# Editing a nanobody against Bacteriovorax stolpii ferredoxin

The target is ferredoxin from Bacteriovorax stolpii, or possibly one domain of it: MKECIDNCLNCFRVCEEAVSRAIESSNINTEHVKLLQACATICMTSAEFMMIESNYHYDTCGLCAKICRACAKDCENGSEAWMQECYEACTKCAYSCEGMSKMGH

The starting nanobody, numbered sequentially along its chain: QVKLQESGGGLVQPGESLTLSCAVSVRGFSTYGLGWYRQAPGKQREMVASISSKGRTVYLDSVKGRFTVSRDNTKNTVKLQMNSLKPEDTAIYYCNAVDLDDEDAEWYWGQGTQVTVSS

Here is the predicted structure of the unmutated complex.
């Protein structure tokens, strides 16, 4: 559980930083920004539920895995460093959260 | 339905190598993300390596430089080359697959193959 919490907290930070970078672009992709923010929100929520040992963390981790997978896909082809960091953080988080969601079902 | 079958597990000595292989029975294999997980007794299942539909890899920090994941889209296989094996690498290794082009896609898992590194 501790590793999944750490991945979610790291992914939360990376996605919020990515929002900051994405809104500074001269040609803002609003759907990408919305997805980054959704990913940050679910990652922080999932980490909190795991920290307090809420049984709802199985469900939030399942949703987190889905959203992080979509977010990683949006970042995969980016050449900028912040998009590459986002891809790696979201991929790690998606895979760890998928494993965590399976423990509840 | 997607079916996965791992092979290549076994008992080895520390410092030795193993190659795991996973055959994935699916149409449209090239759009799938593939990965390897491991689970030791009494521990949580952890990601070891992943490879995207475009060949981009991500590794667990403790295996970087020792493990290499690869895919063969003509044979519908994903492999995990494990070098410099340590006793702490002992686990059941699972492959998985998910259609990266479908955000609602389920994750599919194999049955697992045992890797044991004796001390």
């Amino acid at each position: 559980m501790k590793e999944c919490i750490d991945n979610c907290l790291n992914c939360f930070r990376v996605c919020e930083e990515a929002v900051s970078r994405a809104i500074e672009s001269s040609n803002i992709n609003t759907e990408h920004v919305k997805l980054l923010q959704a990913c940050a929100t679910i990652c922080m929520t999932s980490a909190e539920f795991m920290m307090i040992e809420s049984n709802y963390h199985y469900d939030t981790c399942g949703l987190c895995a889905k959203i992080c997978r979509a977010c990683a896909k949006d970042c995969e082809n980016g050449s900028e460093a912040w998009m590459q960091e986002c891809y790696e953080a979201c991929t790690k988080c998606a895979y760890s959260c998928e494993g965590m969601s399976k423990m509840g079902h | 339905q997607v079916k996965l079958q791992e092979s290549g597990g076994g008992l080895v000595q520390p410092g030795e190598s193993l190659t795991l292989s996973c055959a994935v029975s699916v149409r449209g294999f090239s759009t799938y993300g593939l990965g390897w997980y491991r689970q030791a007794p009494g521990k949580q299942r952890e990601m070891v390596a992943s490879i995207s539909s475009k060949g981009r890899t991500v590794y667990l920090d403790s295996v970087k430089g020792r493990f290499t994941v690869s895919r063969d889209n003509t044979k519908n296989t994903v492999k995990l080359q494990m070098n410099s094996l340590k006793p702490e690498d002992t686990a059941i290794y699972y492959c998985n697959a998910v259609d990266l082009d479908d955000e609602d896609a389920e994750w599919y898992w194999g049955q697992g193959t045992q890797v044991t590194v004796s001390s």

All structures and binding outcomes here come from a prediction model, not from measurement.

## I51->L

The binding outlook for I51->L is likely neutral. Neither isoleucine nor leucine at this CDR2 position keeps a steady contact with the target, so the swap has little to act on. The starting design remains the incumbent, the best so far and the base for the next mutant.

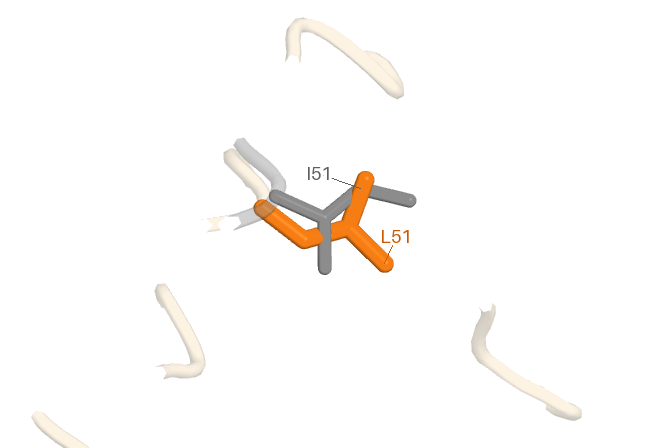
I51->L, with no target residue near enough to draw; close-ups show old side chains in gray, new ones in orange and target residues in blue. In every panel, a dashed line is a polar contact in that particular model; the text counts only contacts that most of the models share.

## V98->D

According to the prediction, V98->D makes the binder worse at holding the target. In CDR3, valine rests against the target's R69, and aspartate keeps that contact while adding a salt bridge. But the binder's L100 leaves R69, and its W107 loses a hydrogen bond to the target's E98. The charge pair apparently does not pay for the disturbance around it, so valine stays.

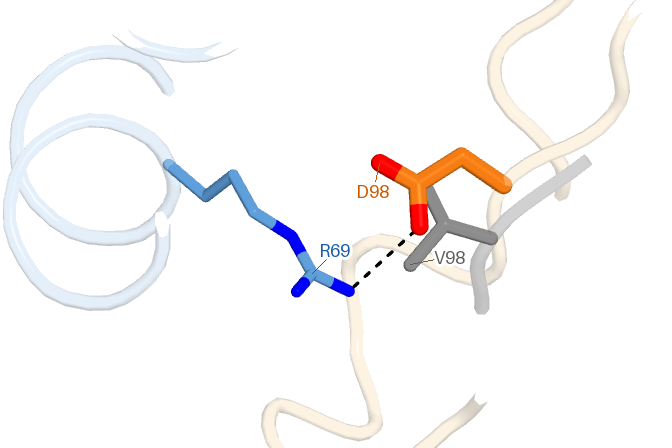
V98->D beside the target's R69.

## S52->G

With S52->G, predicted target engagement is comparable to the incumbent's. The CDR2 serine's hydrogen bond to the target's E76 gives way to a backbone bond from glycine to the target's Y87. The binder's S53 and K54 now reach E76 through their backbones, while its S50 slips off the target's Y95. Gains and losses seem to cancel, and the edit is not kept.

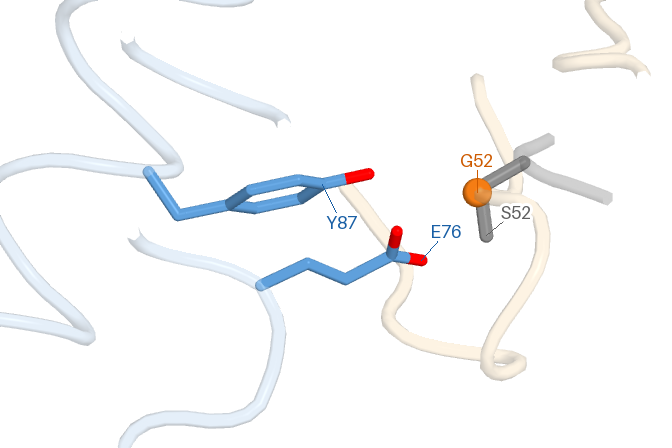
S52->G with the target's E76 and Y87.

## R56->L/V58->S/W107->L

After R56->L/V58->S/W107->L, the predicted affinity is far lower, and the model cannot place the binder reliably. In the incumbent, CDR2's R56 hydrogen-bonds to the target's Q84 and E76 backbone, and V58 lies against the target's Y87, T91 and K92. CDR3's W107 engages the target's Y95 and E98. Removing so much together may leave too little grip, but no single edit can be blamed. All are dropped.

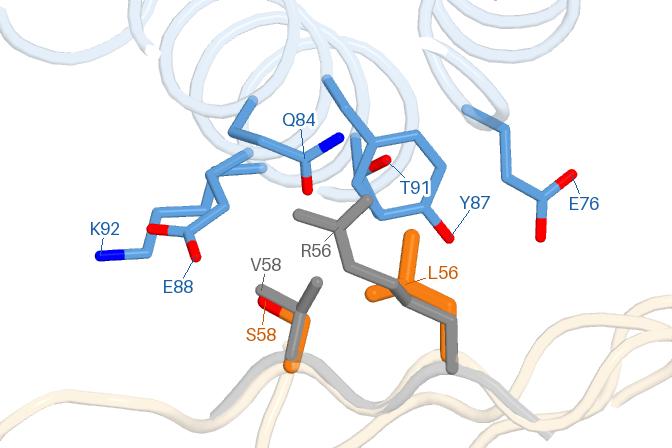
R56->L and V58->S, laid onto the incumbent's pose, with the target's E76, Q84, Y87, E88, T91 and K92.

## V58->N

The binding outlook for V58->N is likely positive. Asparagine gives up valine's packing in CDR2 and only grazes the target's E88 and K92. Elsewhere, the binder's Y37 and Q44 gain contacts with the target's G99 and M100, and its K54 forms a salt bridge with the target's E76, though its D61 loses one with K92. The benefit may come from letting the binder settle differently. This mutant becomes the incumbent.

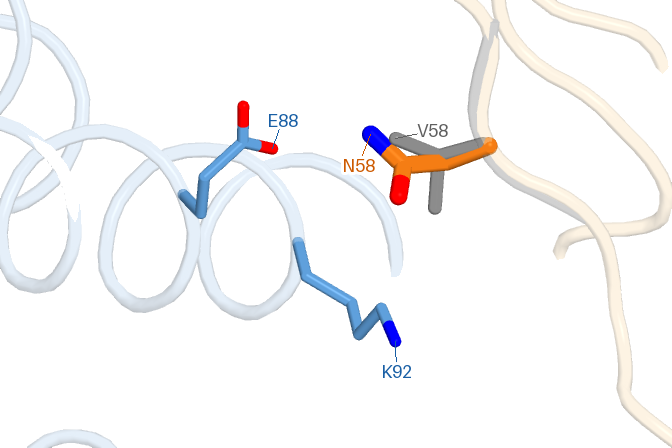
V58->N near the target's E88 and K92, with the old binder laid onto the new pose.

## D99->T

The model predicts that D99->T makes the binder much worse at holding the target. The CDR3 aspartate only brushes the target's R69, and threonine makes no lasting contact. The larger change is nearby, where the binder's V98 loses its packing with R69 and its D102 and A105 lose backbone hydrogen bonds to it. Aspartate may help shape the loop around that arginine, and it stays.

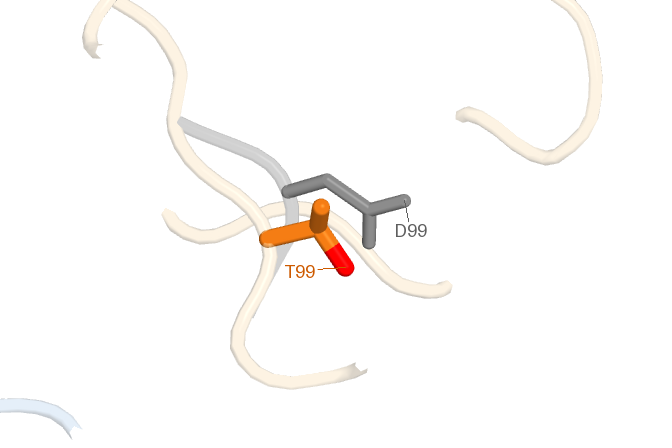
D99->T, with no target residue close enough to draw.

## R56->N/D99->W/E103->T

Predicted engagement falls far below the incumbent's with R56->N/D99->W/E103->T, and no dependable complex emerges. The edits remove CDR2's R56, which now forms a salt bridge with the target's E88, and CDR3's D99 and E103, which sit by the target's R69 and A70 respectively. Losing D99 was already costly, but the contributions cannot be separated here. The incumbent stands.

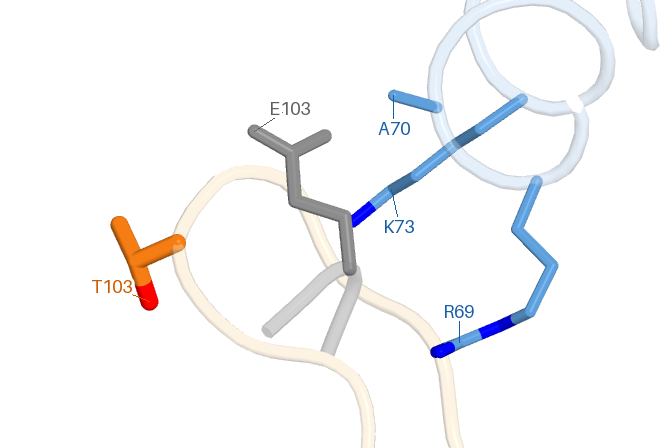
E103->T, laid onto the incumbent's pose, with the target's R69, A70 and K73.

## A105->G

After A105->G, the expected affinity is about the same. This CDR3 residue hydrogen-bonds to the target's R69 through its backbone, which glycine can do as well as alanine. The binder's D104 loses a salt bridge with the target's K66 at no evident cost. The edit is not carried forward.

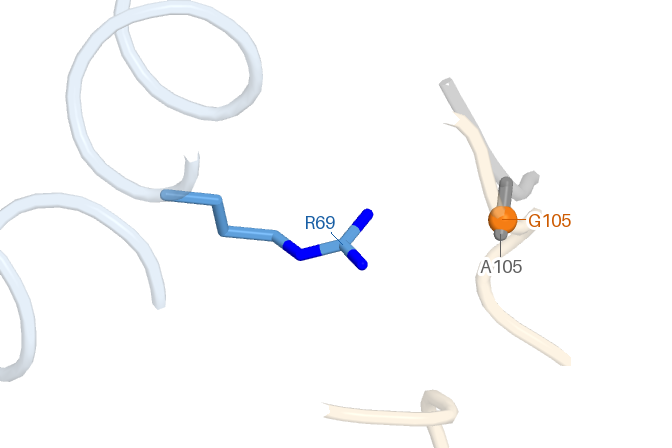
A105->G beside the target's R69.

## L100->D

For L100->D, the binding outlook is likely positive. The CDR3 leucine only skims the target's K73 and Y95, and aspartate is similarly loose, though it also approaches R69. A negative charge plausibly suits this basic patch better than a poorly buried hydrophobic group, even without a salt bridge. The binder's M47 gains contact with the target's S96, while its A105 loses the bond to R69. This is the new incumbent.

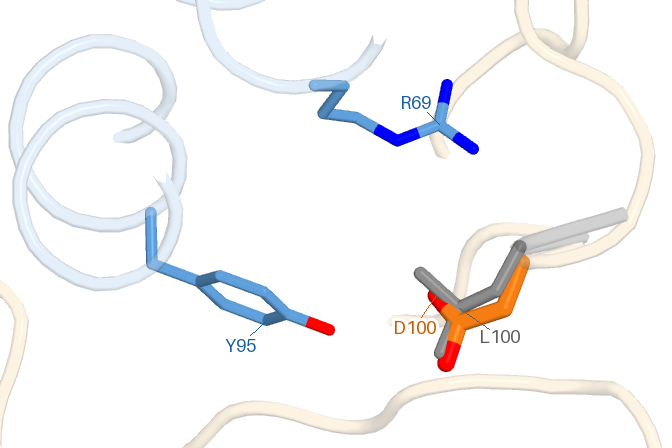
L100->D with the target's R69 and Y95.

## I51->L/R56->G/A105->G

According to the prediction, I51->L/R56->G/A105->G makes the binder better at holding the target. In CDR2, position 51 stays marginal to the target's Y95, and glycine at 56 abandons arginine's contacts with the target's Q84, Y87 and E88. In CDR3, G105 restores the backbone bond to the target's R69. The binder's R45 and W107 also gain contacts with the target's K102 and A94, respectively.

I51->L and A105->G were each neutral on earlier designs, but R56->G is never tested alone, so the credit belongs to the combination. All three are carried forward.

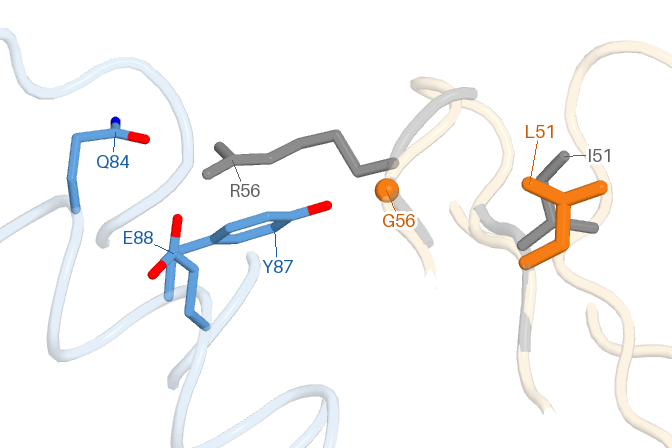
R56->G and I51->L with the target's Q84, Y87 and E88.

## N58->L

N58->L reduces predicted engagement relative to the incumbent. The CDR2 asparagine now sits against the target's K92, and leucine extends that contact to T91. Meanwhile, the binder's M47 leaves the target's S96, and its E103 loses a backbone bond to the target's R69. As with valine, more hydrophobic packing here may hold the binder in a less favorable position. Asparagine stays.

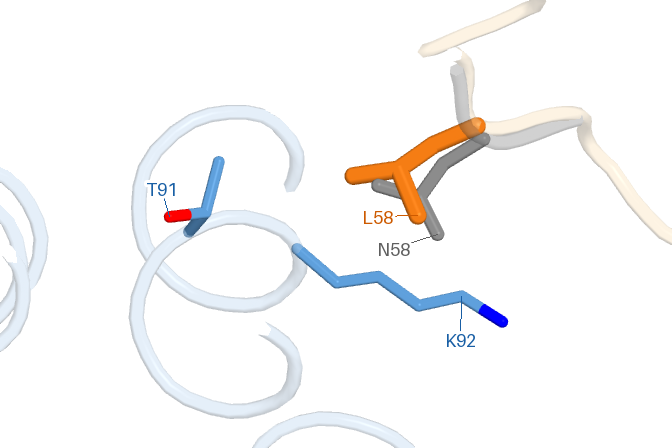
N58->L with the target's T91 and K92.

## G33->S/S50->N/K54->H

After G33->S/S50->N/K54->H, the computed affinity is far lower. S33 in CDR1 and N50 in CDR2 each add a hydrogen bond to the target's Y95, and CDR2's H54 bonds to the target's E76 in place of lysine's partner, N77. Yet the binder's M47, D61 and G105 lose contacts with the target's S96, E3 and R69, respectively. Crowding around Y95 could be responsible, though the edits are not isolated. None is kept.

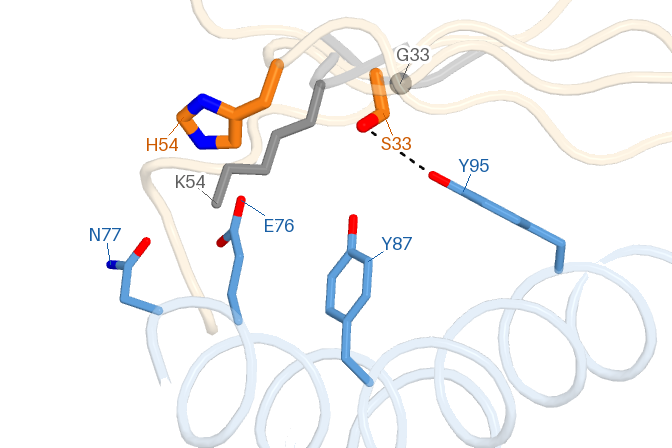
K54->H and G33->S with the target's E76, N77, Y87 and Y95.

## V98->F

The binding outlook for V98->F is likely strongly negative. Phenylalanine keeps valine's contact with the target's R69 and reaches Y95 too. However, the binder's E103 loses its backbone bond to R69, and its W109 leaves the target's G99. Taken with the aspartate result, this suggests that the CDR3 site suits a compact, nonpolar side chain. Valine is retained.

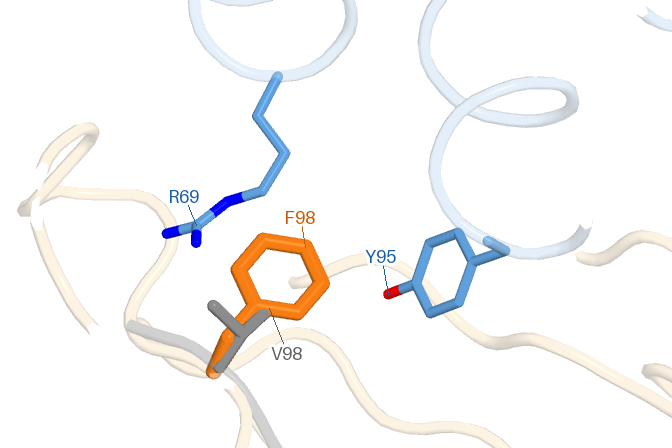
V98->F with the target's R69 and Y95.

## L34->F/S52->G/N58->R

L34->F/S52->G/N58->R is predicted to make the binder much worse at holding the target, leaving its placement uncertain. In the incumbent, CDR1's L34 makes a backbone hydrogen bond to the target's Y95, and CDR2's S52 lies just within reach of the target's Y87 and Y95. Arginine at 58 would put a positive charge beside the target's K92, and phenylalanine might distort CDR1, but both explanations are guesses. The mutant is set aside.

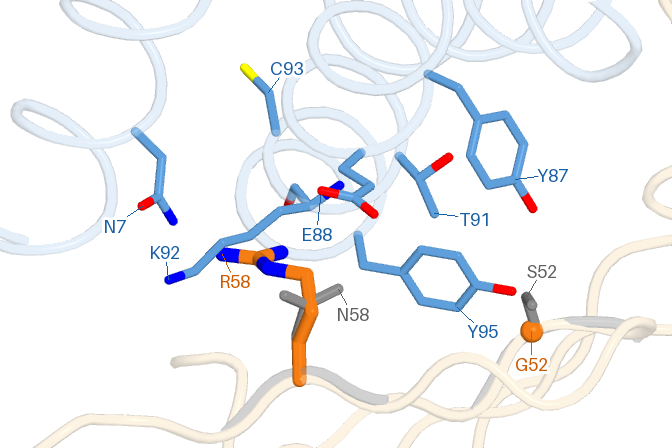
N58->R and S52->G, laid onto the incumbent's pose, with the target's N7, Y87, E88, T91, K92, C93 and Y95.

## G35->S

With G35->S, predicted engagement is greatly reduced. The CDR1 glycine leaves room beside the target's Y95, whereas serine presses against the ring. The binder's M47, N58 and L60 lose contact with the target's S96, K92 and E3, respectively. Even a small side chain seems to keep the tyrosine from seating as before, so glycine stays.

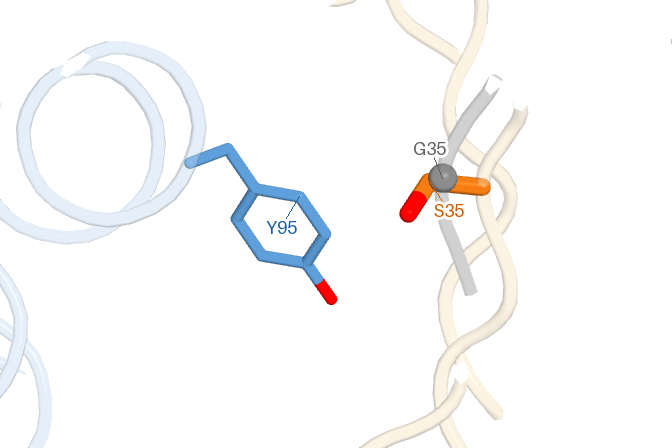
G35->S beside the target's Y95.

## G33->Y

After G33->Y, the predicted affinity is far lower. The new CDR1 tyrosine makes fuller contact with the target's Y95 than glycine did, but the binder's S50 loses that same residue, and its M47 and D61 lose the target's S96 and E3. The mutant containing serine here shed those last contacts too, which fits a need for empty space at 33. The edit is not kept.

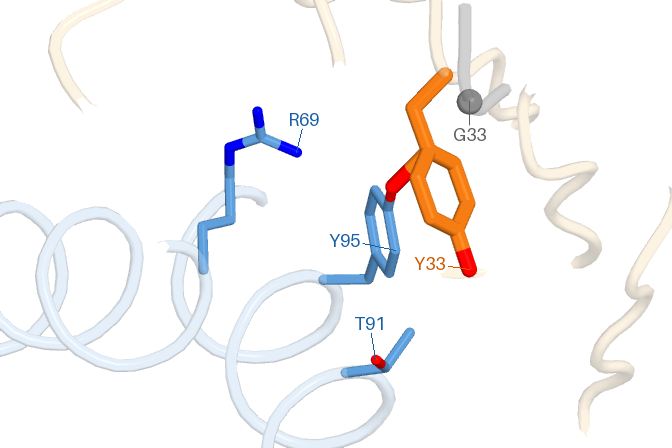
G33->Y with the target's R69, T91 and Y95.

## The final design

The best design overall carries I51->L/R56->G/V58->N/L100->D/A105->G. It is predicted to bind far better than the starting nanobody, with a confidently modelled interface.

Its sequence: QVKLQESGGGLVQPGESLTLSCAVSVRGFSTYGLGWYRQAPGKQREMVASLSSKGGTNYLDSVKGRFTVSRDNTKNTVKLQMNSLKPEDTAIYYCNAVDDDDEDGEWYWGQGTQVTVSS

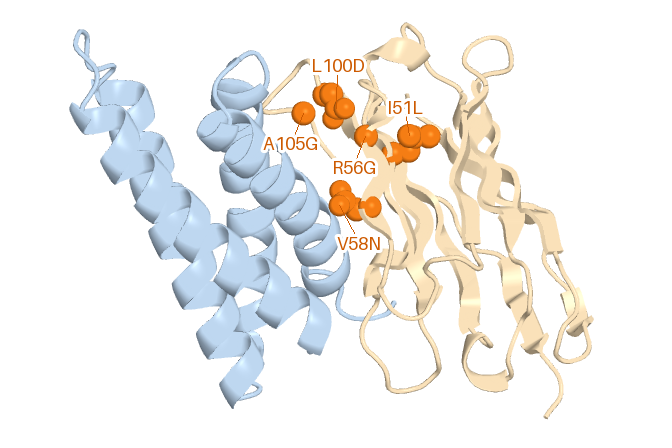
The final complex, with the target in pale blue, the binder in pale orange and side chains that differ from the start as orange spheres.

## What this target wants

The predictions favor a binder that surrounds the target's helical Y95 without crowding it. The binder's L34 backbone, Y37, M47, S50 and W107 make the contacts, while glycines at 33 and 35 appear to supply the room. Framework residues extend this surface, with aromatic W109 meeting the target's E98, G99 and K102, and L60 and D61 meeting its E3.

The other anchor is the target's R69, held largely by CDR3 backbone hydrogen bonds from D99, D102, E103 and G105. Here the model favors a compact valine at binder position 98 and aspartates at 99 and 100, with the binder's D101 pairing with the target's K73. In CDR2, it prefers polar asparagine at 58 to valine or leucine, and it accepts the loss of R56, at least in the final combination.

The predictions argue against adding bulk at binder positions 33, 35 and 98, or replacing D99. They also discourage chasing a new salt bridge or packing contact when it loosens the existing hold on the target's Y95 and R69.